Target, a DUF2294 domain-containing protein from Alicyclobacillus: MGVHKGDGRGHRASGARFQQPGARGAKKAYRKGPEQITTRFLGSWAICEMRGTLTGMQKFVAKTAEGPRIVHELRTTFVKQIYKDEAVRKEVEDTVGAKLVQLYCDFDVGSDTAMTVYVFDRPLGLDTHRHTG

Starting minibinder: MSRRRLRRRIRRFRNFVRTVTYFLEEQMLYVFARLVDDEDDLEDLIEAAEEAFEDGLEGFRRRLREARREVRRDDDDDDDD

The predicted pose of the binder on its target:
């Protein structure tokens, strides 16, 4: 059984992650990140709007009868889940100087628009677009 | 607080959000690829993705710590000597 150990990769989850030498080429062909990110601040709120966030795979799934619901649920669930992580919360809190109290998010498949509102425990002092003039 | 520090903090927040988004796209790619190939266990795929998400978080946390070290090494620009 130990002859061609070539199947040993099947026991590792790493095989599911594009670690193969060709993964870099695949990442270049795969679009990452939204086309546009807009951040705005109002008092204790940070508001993040992202447009053009659907990947090719998500667009393919979204064309099926159940696809829009599936895409919406996975995207919103994953956003909520990552902000349960203490290291992630600490990083955003250190960045703005306040504690994160609540997070709201939604995603609209038709317009390819994601919206996340971060609610912090105090005003951030980042409302700058009116004060710089 | 100075306008330069304010702009830097806003930029750091946007960069942080972008970094989180890239990680989430990687995790969702895993789920969607399996969903396209094997439709019959969406609930199991979500659970498996949540487990893989936790494993990926360890690497992501490491990247966050490295990013903080880069900011600390860039403290020289705070002074603008």
């Amino acid at each position: 059984m130990g002859v061609h150990k070539g199947d040993g990769r099947g026991h590792r989850a790493s095989g599911a992650r594009f670690q193969q030498p060709g993964a870099r080429g695949a990442k270049k062909a795969y679009r990452k990140g939204p086309e546009q990110i807009t951040t705005r601040f109002l008092g204790s709120w940070a508001i993040c709007e992202m447009r053009g966030t659907l990947t090719g795979m998500q667009k393919f799934v979204a064309k099926t009868a159940e696809g829009p619901r599936i895409v919406h649920e996975l995207r919103t669930t994953f956003v909520k889940q990552i902000y349960k992580d203490e290291a992630v919360r600490k990083e955003v809190e250190d960045t703005v100087g306040a504690k994160l109290v609540q997070l709201y998010c939604d995603f609209d498949v038709g317009s390819d628009t994601a919206m996340t509102v971060y609610v912090f425990d105090r005003p951030l002092g980042l409302d700058t677009h009116r004060h710089t003039g | 607080m100075s306008r330069r520090r304010l702009r830097r903090r806003i930029r750091r927040f946007r960069n942080f959000v972008r970094t989180v988004t890239y990680f989430l796209e990687e995790q969702m790619l895993y789920v969607f690829a399996r969903l396209v190939d094997d439709e019959d266990d969406l609930e199991d795929l979500i659970e498996a993705a949540e487990e893989a998400f936790e494993d990926g978080l360890e690497g992501f946390r490491r990247r966050l710590r490295e990013a903080r070290r880069e900011v600390r090494r860039d403290d020289d620009d705070d002074d603008d000597d």

All structures and binding effects described here are computed, and none is measured.

## Step 1: I10L, F53H, F60I

The starting design is the first reference. What happens when it takes I10L in helix 1, with F53H and F60I in helix 2?

Prediction: Affinity is much lower, and the variant cannot be placed reliably on the target. In the reference, I10 rests on target F41 and L126, F53 on target Q81 and I82, and F60 on target I82 and V88. Losing both phenylalanines around I82 may be costly, but the swaps cannot be judged separately. All are dropped.

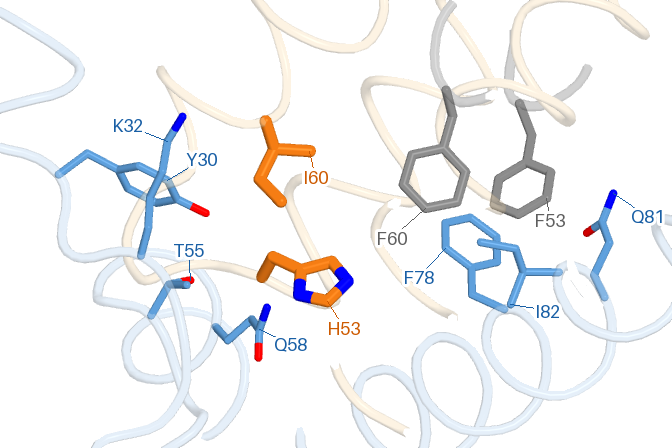
F53H and F60I, overlaid on the earlier pose near target Q81 and I82, with old side chains gray, new ones orange and target residues blue. The close-ups each come from a single predicted structure, whose polar contacts are dashed; only those that persist from model to model count as bonds in the text.

## Step 2: V20L, L24Y, A52R

How does the binder fare with V20L and L24Y in helix 1 and A52R in helix 2?

Prediction: Binding is greatly reduced, with no trustworthy pose. Originally V20 meets target I82 and Y83, L24 meets target F78, V79 and I82, and A52 has no stable partner. Larger side chains may crowd this hydrophobic patch, though no single swap can be blamed. The reference stays.

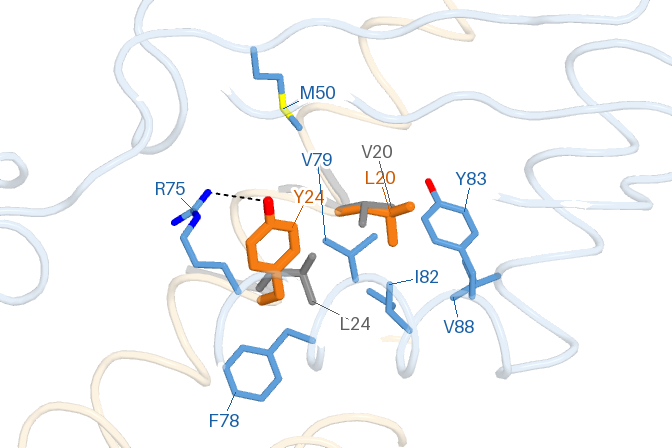
L24Y and V20L beside target F78, V79, I82 and Y83.

## Step 3: V36S

What does V36S do in the loop between the binder's helices?

Prediction: The swap is harmless but brings no clear gain. Valine touches target M57, while the smaller, polar serine makes no lasting contact. That loop contact appears dispensable. The reference keeps V36.

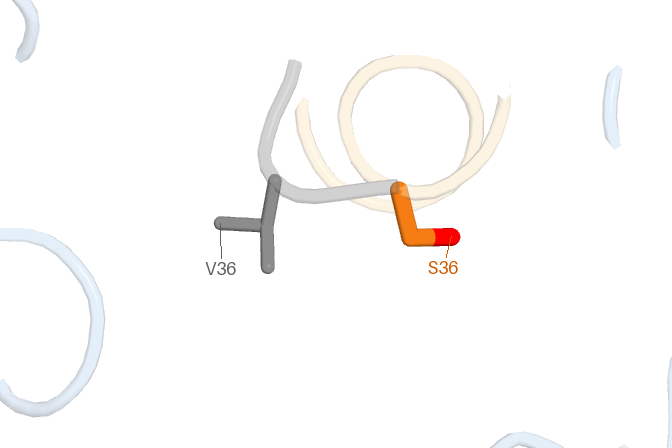
V36S, with the old binder overlaid on the new pose and no target residue near enough to draw.

## Step 4: R9L, E26V, R61Y

What follows from R9L and E26V in helix 1, together with R61Y in helix 2?

Prediction: Affinity decreases. L9 keeps the arginine's contacts with target T95, V96 and L126 and adds F41, while position 26 has no steady partner either way. Y61 gives up the salt bridge to target D85 and the contact with A87. The missing charge pair is a plausible cause, but the pose also moves and the swaps come together. None is kept.

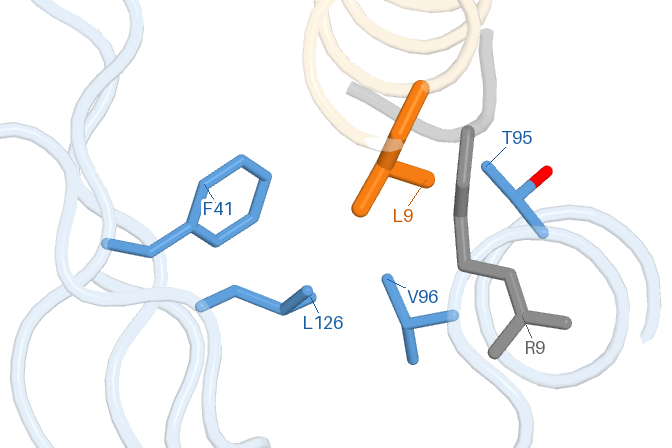
R9L near target F41, T95, V96 and L126.

## Step 5: E25N, L29D, L45I

What is the effect of E25N and L29D in helix 1, plus L45I in helix 2?

Prediction: Binding is improved. E25 reaches only target G33, hydrogen bonding to its backbone. In the adjusted pose, N25 bonds to the backbone of target K32 and T53, as well as to Q58 and R75, and lies against T55. Where L29 has no regular contact, D29 bonds to target T55 and Q58 and touches M57. Position 45 stays off the target.

Short polar side chains seem to suit this patch of hydrogen-bonding groups, although the credit belongs to the set. All three swaps enter the reference.

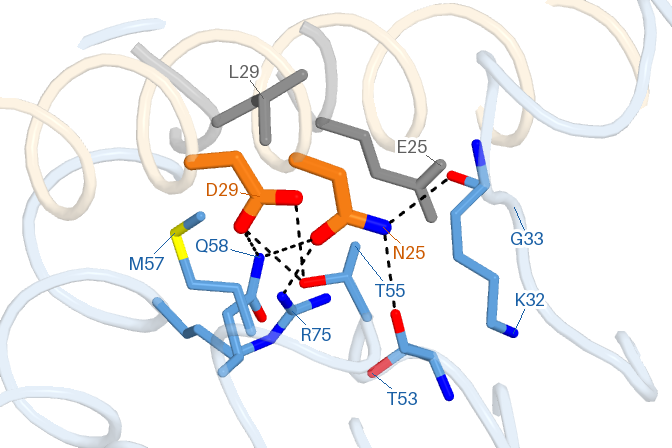
E25N and L29D among target K32, T53, T55, Q58 and R75.

## Step 6: F53V

What happens with F53V alone, in helix 2?

Prediction: Binding is essentially unchanged. F53 now lies on target F78 and I82, whereas valine meets F78 and Q81. The pose shifts, bringing binder L24 onto target V79 and binder Q27 onto target F78, which may offset the lost ring. The swap is not adopted.

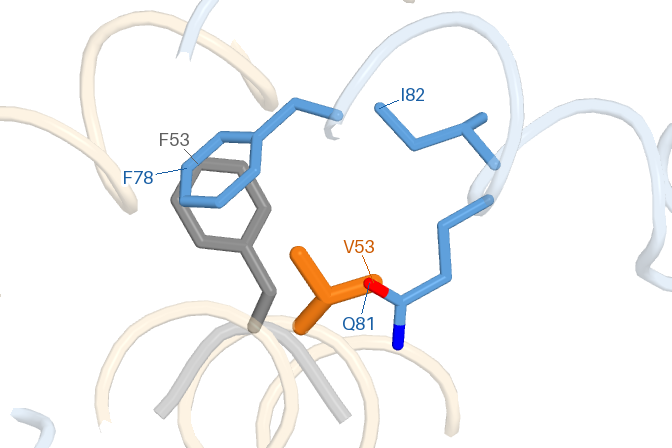
F53V beside target F78, Q81 and I82.

## Step 7: L24I

Does L24I, in helix 1, make a difference?

Prediction: Affinity increases. Leucine contacts target R75 and I82, while isoleucine settles against the hydrophobic F78 and V79. As the pose adjusts, binder Q27 gains target F78 and binder F60 regains target I82. The two side chains are the same size, so branching closer to the backbone probably gives a better fit. I24 joins the reference.

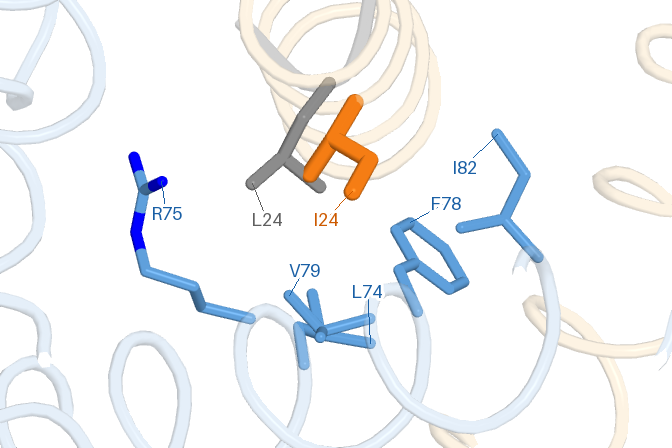
L24I among target R75, F78, V79 and I82.

## Step 8: F16H, L42F, L57I

What comes of F16H in helix 1, combined with L42F and L57I in helix 2?

Prediction: The combination is harmful. H16 keeps contact with target Y83, E91 and V92 and hydrogen bonds to Y83, but loses V88. F42 extends from target I70 to R69 and E73. I57 retains target D85 but leaves I82, and the pose shifts. Thinner hydrophobic packing may outweigh the new contacts, though this step cannot apportion the loss. The reference stands.

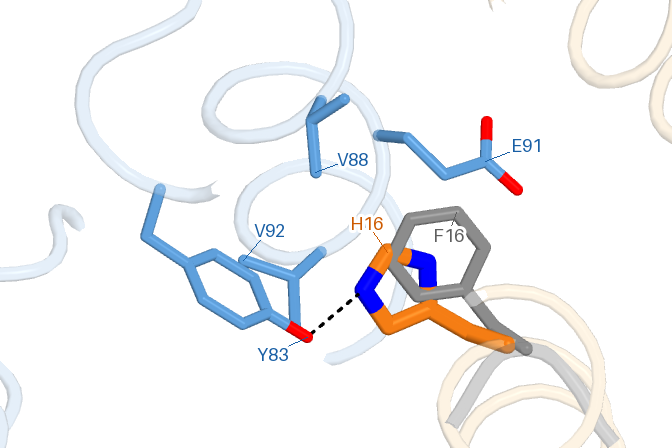
F16H near target Y83, V88, E91 and V92.

## Step 9: Y22D, D29L, Y30R

How do Y22D, D29L and Y30R, all in the binder's helix 1, affect it?

Prediction: Affinity is lower. Binder Y22 rests on target Y30, whereas D22 only grazes target G33. L29 touches target Y30 and M57 but cannot make the aspartate's hydrogen bonds to T55 and Q58. Binder position 30 has no steady contact before or after, and binder N25 loses its bond to target T53. A weakened polar network would fit step 5, but losing the tyrosine at 22 could matter too. The swaps are discarded.

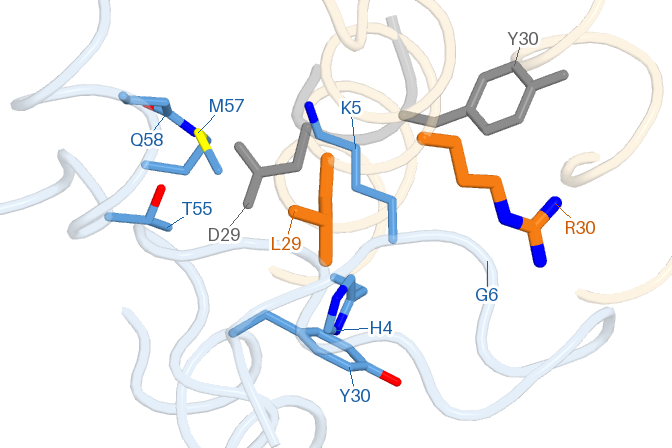
D29L and Y30R near target Y30, T55, M57 and Q58.

## Step 10: F53V

What does F53V do now that the reference carries I24?

Prediction: This time binding is reduced. Phenylalanine spans target F78, Q81 and I82, and valine reaches only the first two. Binder F60 also loses target I82, although binder I24 picks it up. Since the same swap is neutral in step 6, the ring's value seems to depend on how its neighbors seat the binder. F53 stays.

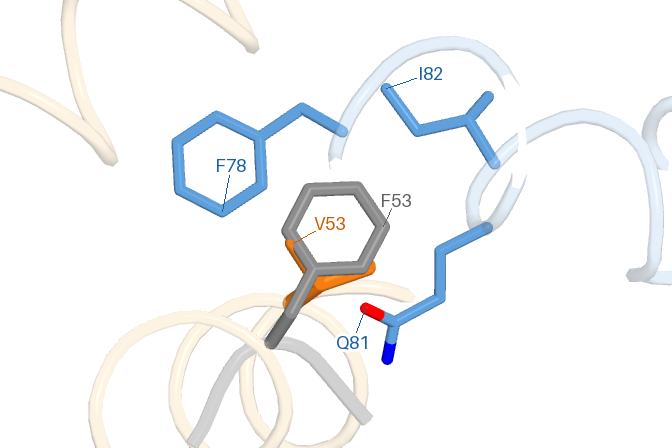
F53V against target F78, Q81 and I82.

## Step 11: I10R

What is the result of I10R in helix 1?

Prediction: Affinity decreases. Arginine keeps the isoleucine's contact with target F41, adds T128 and hydrogen bonds to the backbone of L126 and D127, with a shift in pose. These contacts do not explain the loss. Perhaps bonds to a loop near the target's end repay too little for placing a flexible, charged side chain beside F41. The reference retains I10.

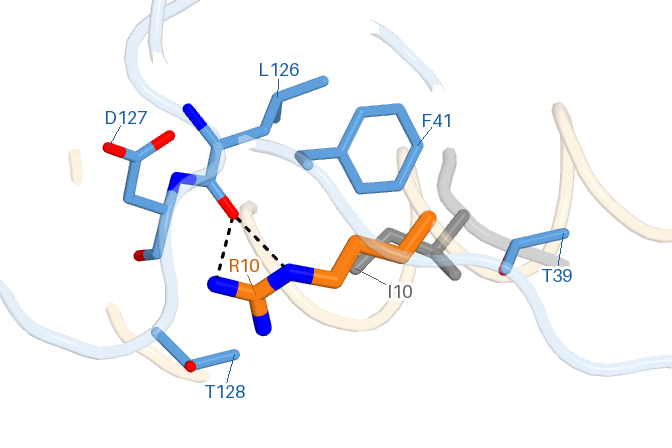
I10R near target F41, L126, D127 and T128.

## Step 12: L57I

How does L57I, in helix 2, behave by itself?

Prediction: It is harmful. Leucine reaches both I82 and D85 on the target, but isoleucine meets only D85, and the pose moves. Leucine's branch sits farther from the backbone and probably supplies the reach to I82. This swap may account for some of the loss in step 8, and it is not kept.

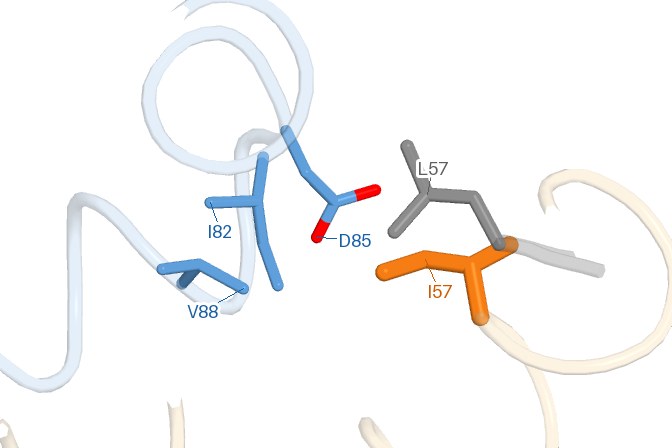
L57I beside target I82, D85 and V88.

## Step 13: L57K

What about L57K at the same position?

Prediction: Affinity is lower. Lysine could in principle pair with target D85, yet it hardly brushes that residue and gives up I82. In the altered pose, binder R12 gains a salt bridge to target E91, while binder R68 loses its own to target D94. Both replacements for L57 leave I82, suggesting that this hydrophobic contact matters. Leucine remains.

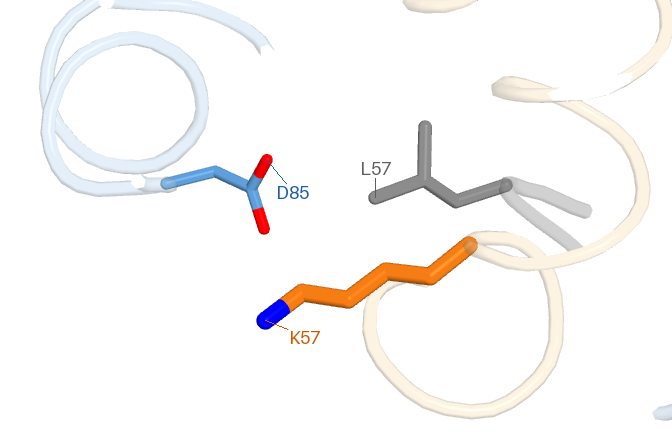
L57K near target D85, with the old binder overlaid on the new pose.

## Step 14: F16L, E26L, R63V

What happens with F16L and E26L in helix 1 and R63V in helix 2?

Prediction: Binding is reduced. L16 holds target E91 and V92 but loses Y83 and V88. Positions 26 and 63, previously without steady partners, approach target F18, which L26 skims and V63 rests on. The pose changes, and binder F13 loses target V92. As in step 8, a full phenyl ring may fill the site at 16 best, though neither step isolates it. The reference is unchanged.

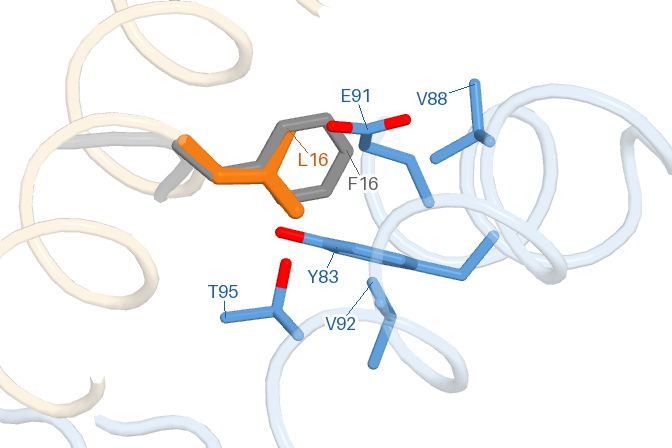
F16L among target Y83, V88, E91 and V92.

## Step 15: L42F

What does L42F, in helix 2, do on its own?

Prediction: The swap is harmless, with no clear benefit. Leucine touches target I70, and the ring adds R69 and E73. These charged neighbors may offer a phenyl group little. The loss in step 8 therefore probably comes from the other swaps. L42 is retained.

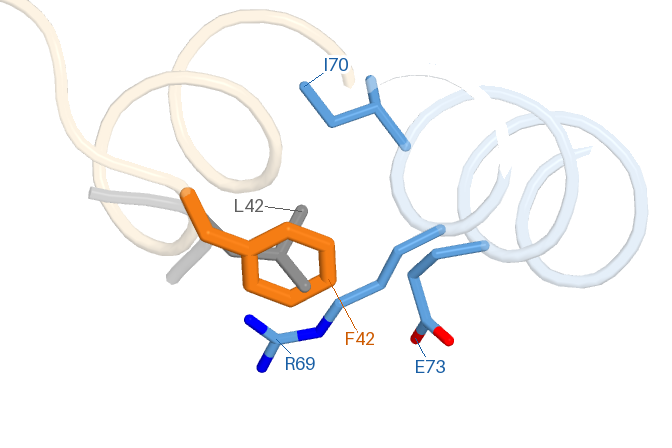
L42F beside target R69, I70 and E73.

## Step 16: N25S, E51N, E54R

How does the binder respond to N25S in helix 1, with E51N and E54R in helix 2?

Prediction: Affinity decreases. Serine only brushes target T53, T55 and Q58, and the asparagine's hydrogen bonds disappear. R54 loses the glutamate's bond to target Q81, while position 51 stays clear of the target. Serine is probably too short to sustain the network, but E54R may share the blame. None of the swaps carries forward.

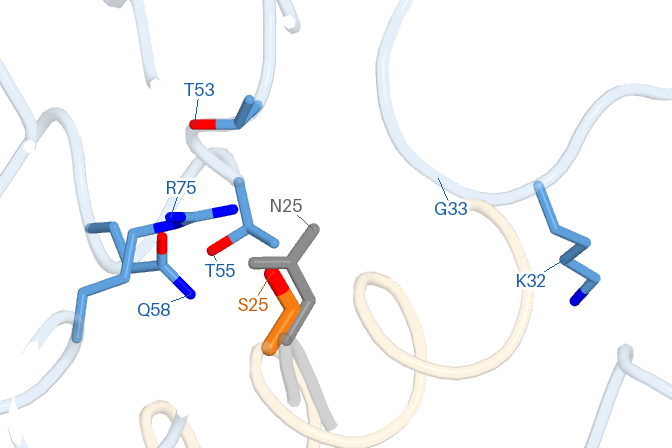
N25S near target K32, T53, T55, Q58 and R75.

## Step 17: V31F

What is the effect of V31F in helix 1?

Prediction: Binding is about the same. Valine makes glancing contact with target L74 and F78, and phenylalanine merely skims L74. The extra bulk apparently finds no pocket to fill. The reference keeps V31.

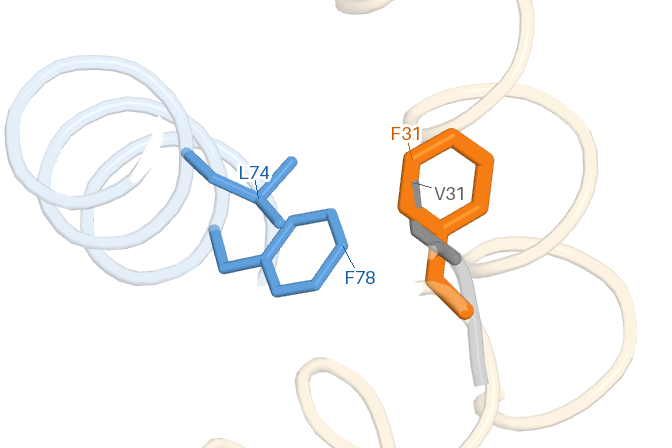
V31F near target L74 and F78.

## What this target wants

The best design is the reference from step 7, carrying L24I, E25N, L29D and L45I. Its modelled interface is confident, and its predicted affinity is much higher than at the start.

Final sequence: MSRRRLRRRIRRFRNFVRTVTYFINEQMDYVFARLVDDEDDLEDIIEAAEEAFEDGLEGFRRRLREARREVRRDDDDDDDD

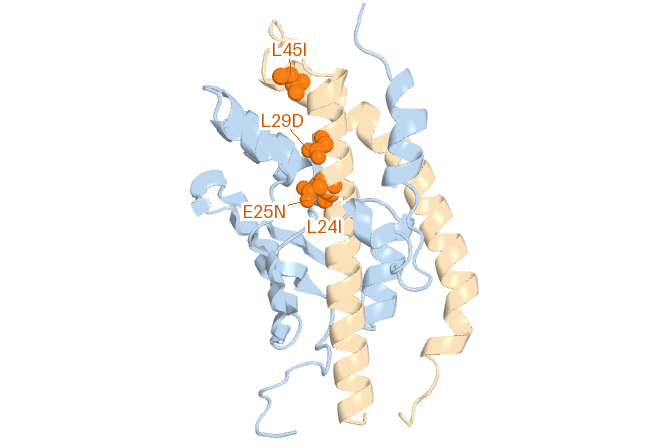
The final complex, with the target pale blue, the binder pale orange and side chains that differ from the start as orange spheres.

The predictions favor a long hydrophobic face on helix 1. Binder I10 and F13 cover target F41, F16 lies against target Y83, V88 and V92, V20 meets target I82 and Y83, and I24 fits target F78 and V79. Binder M28 and F32 continue the face over target V71 and L74, although they, like F13, are never varied. From helix 2, F53, L57 and F60 gather around target I82.

Beside this face, the predictions favor short hydrogen-bonding side chains, N25 and D29, facing target T55, Q58 and the nearby backbone. Binder E54 bonds to target Q81, and binder R61 and R68 pair with target D85, E91 and D94. The evidence for these polar positions comes from combined swaps or from contacts alone.

The single swaps argue against arginine at 10, isoleucine or lysine at 57, and valine at 53 once I24 is present. The combined swaps suggest caution about enlarging 20 and 24, replacing F16 or removing the polar partners. Phenylalanine at 31 or 42 brings no predicted gain, so shape and chemical fit appear to matter more than added bulk.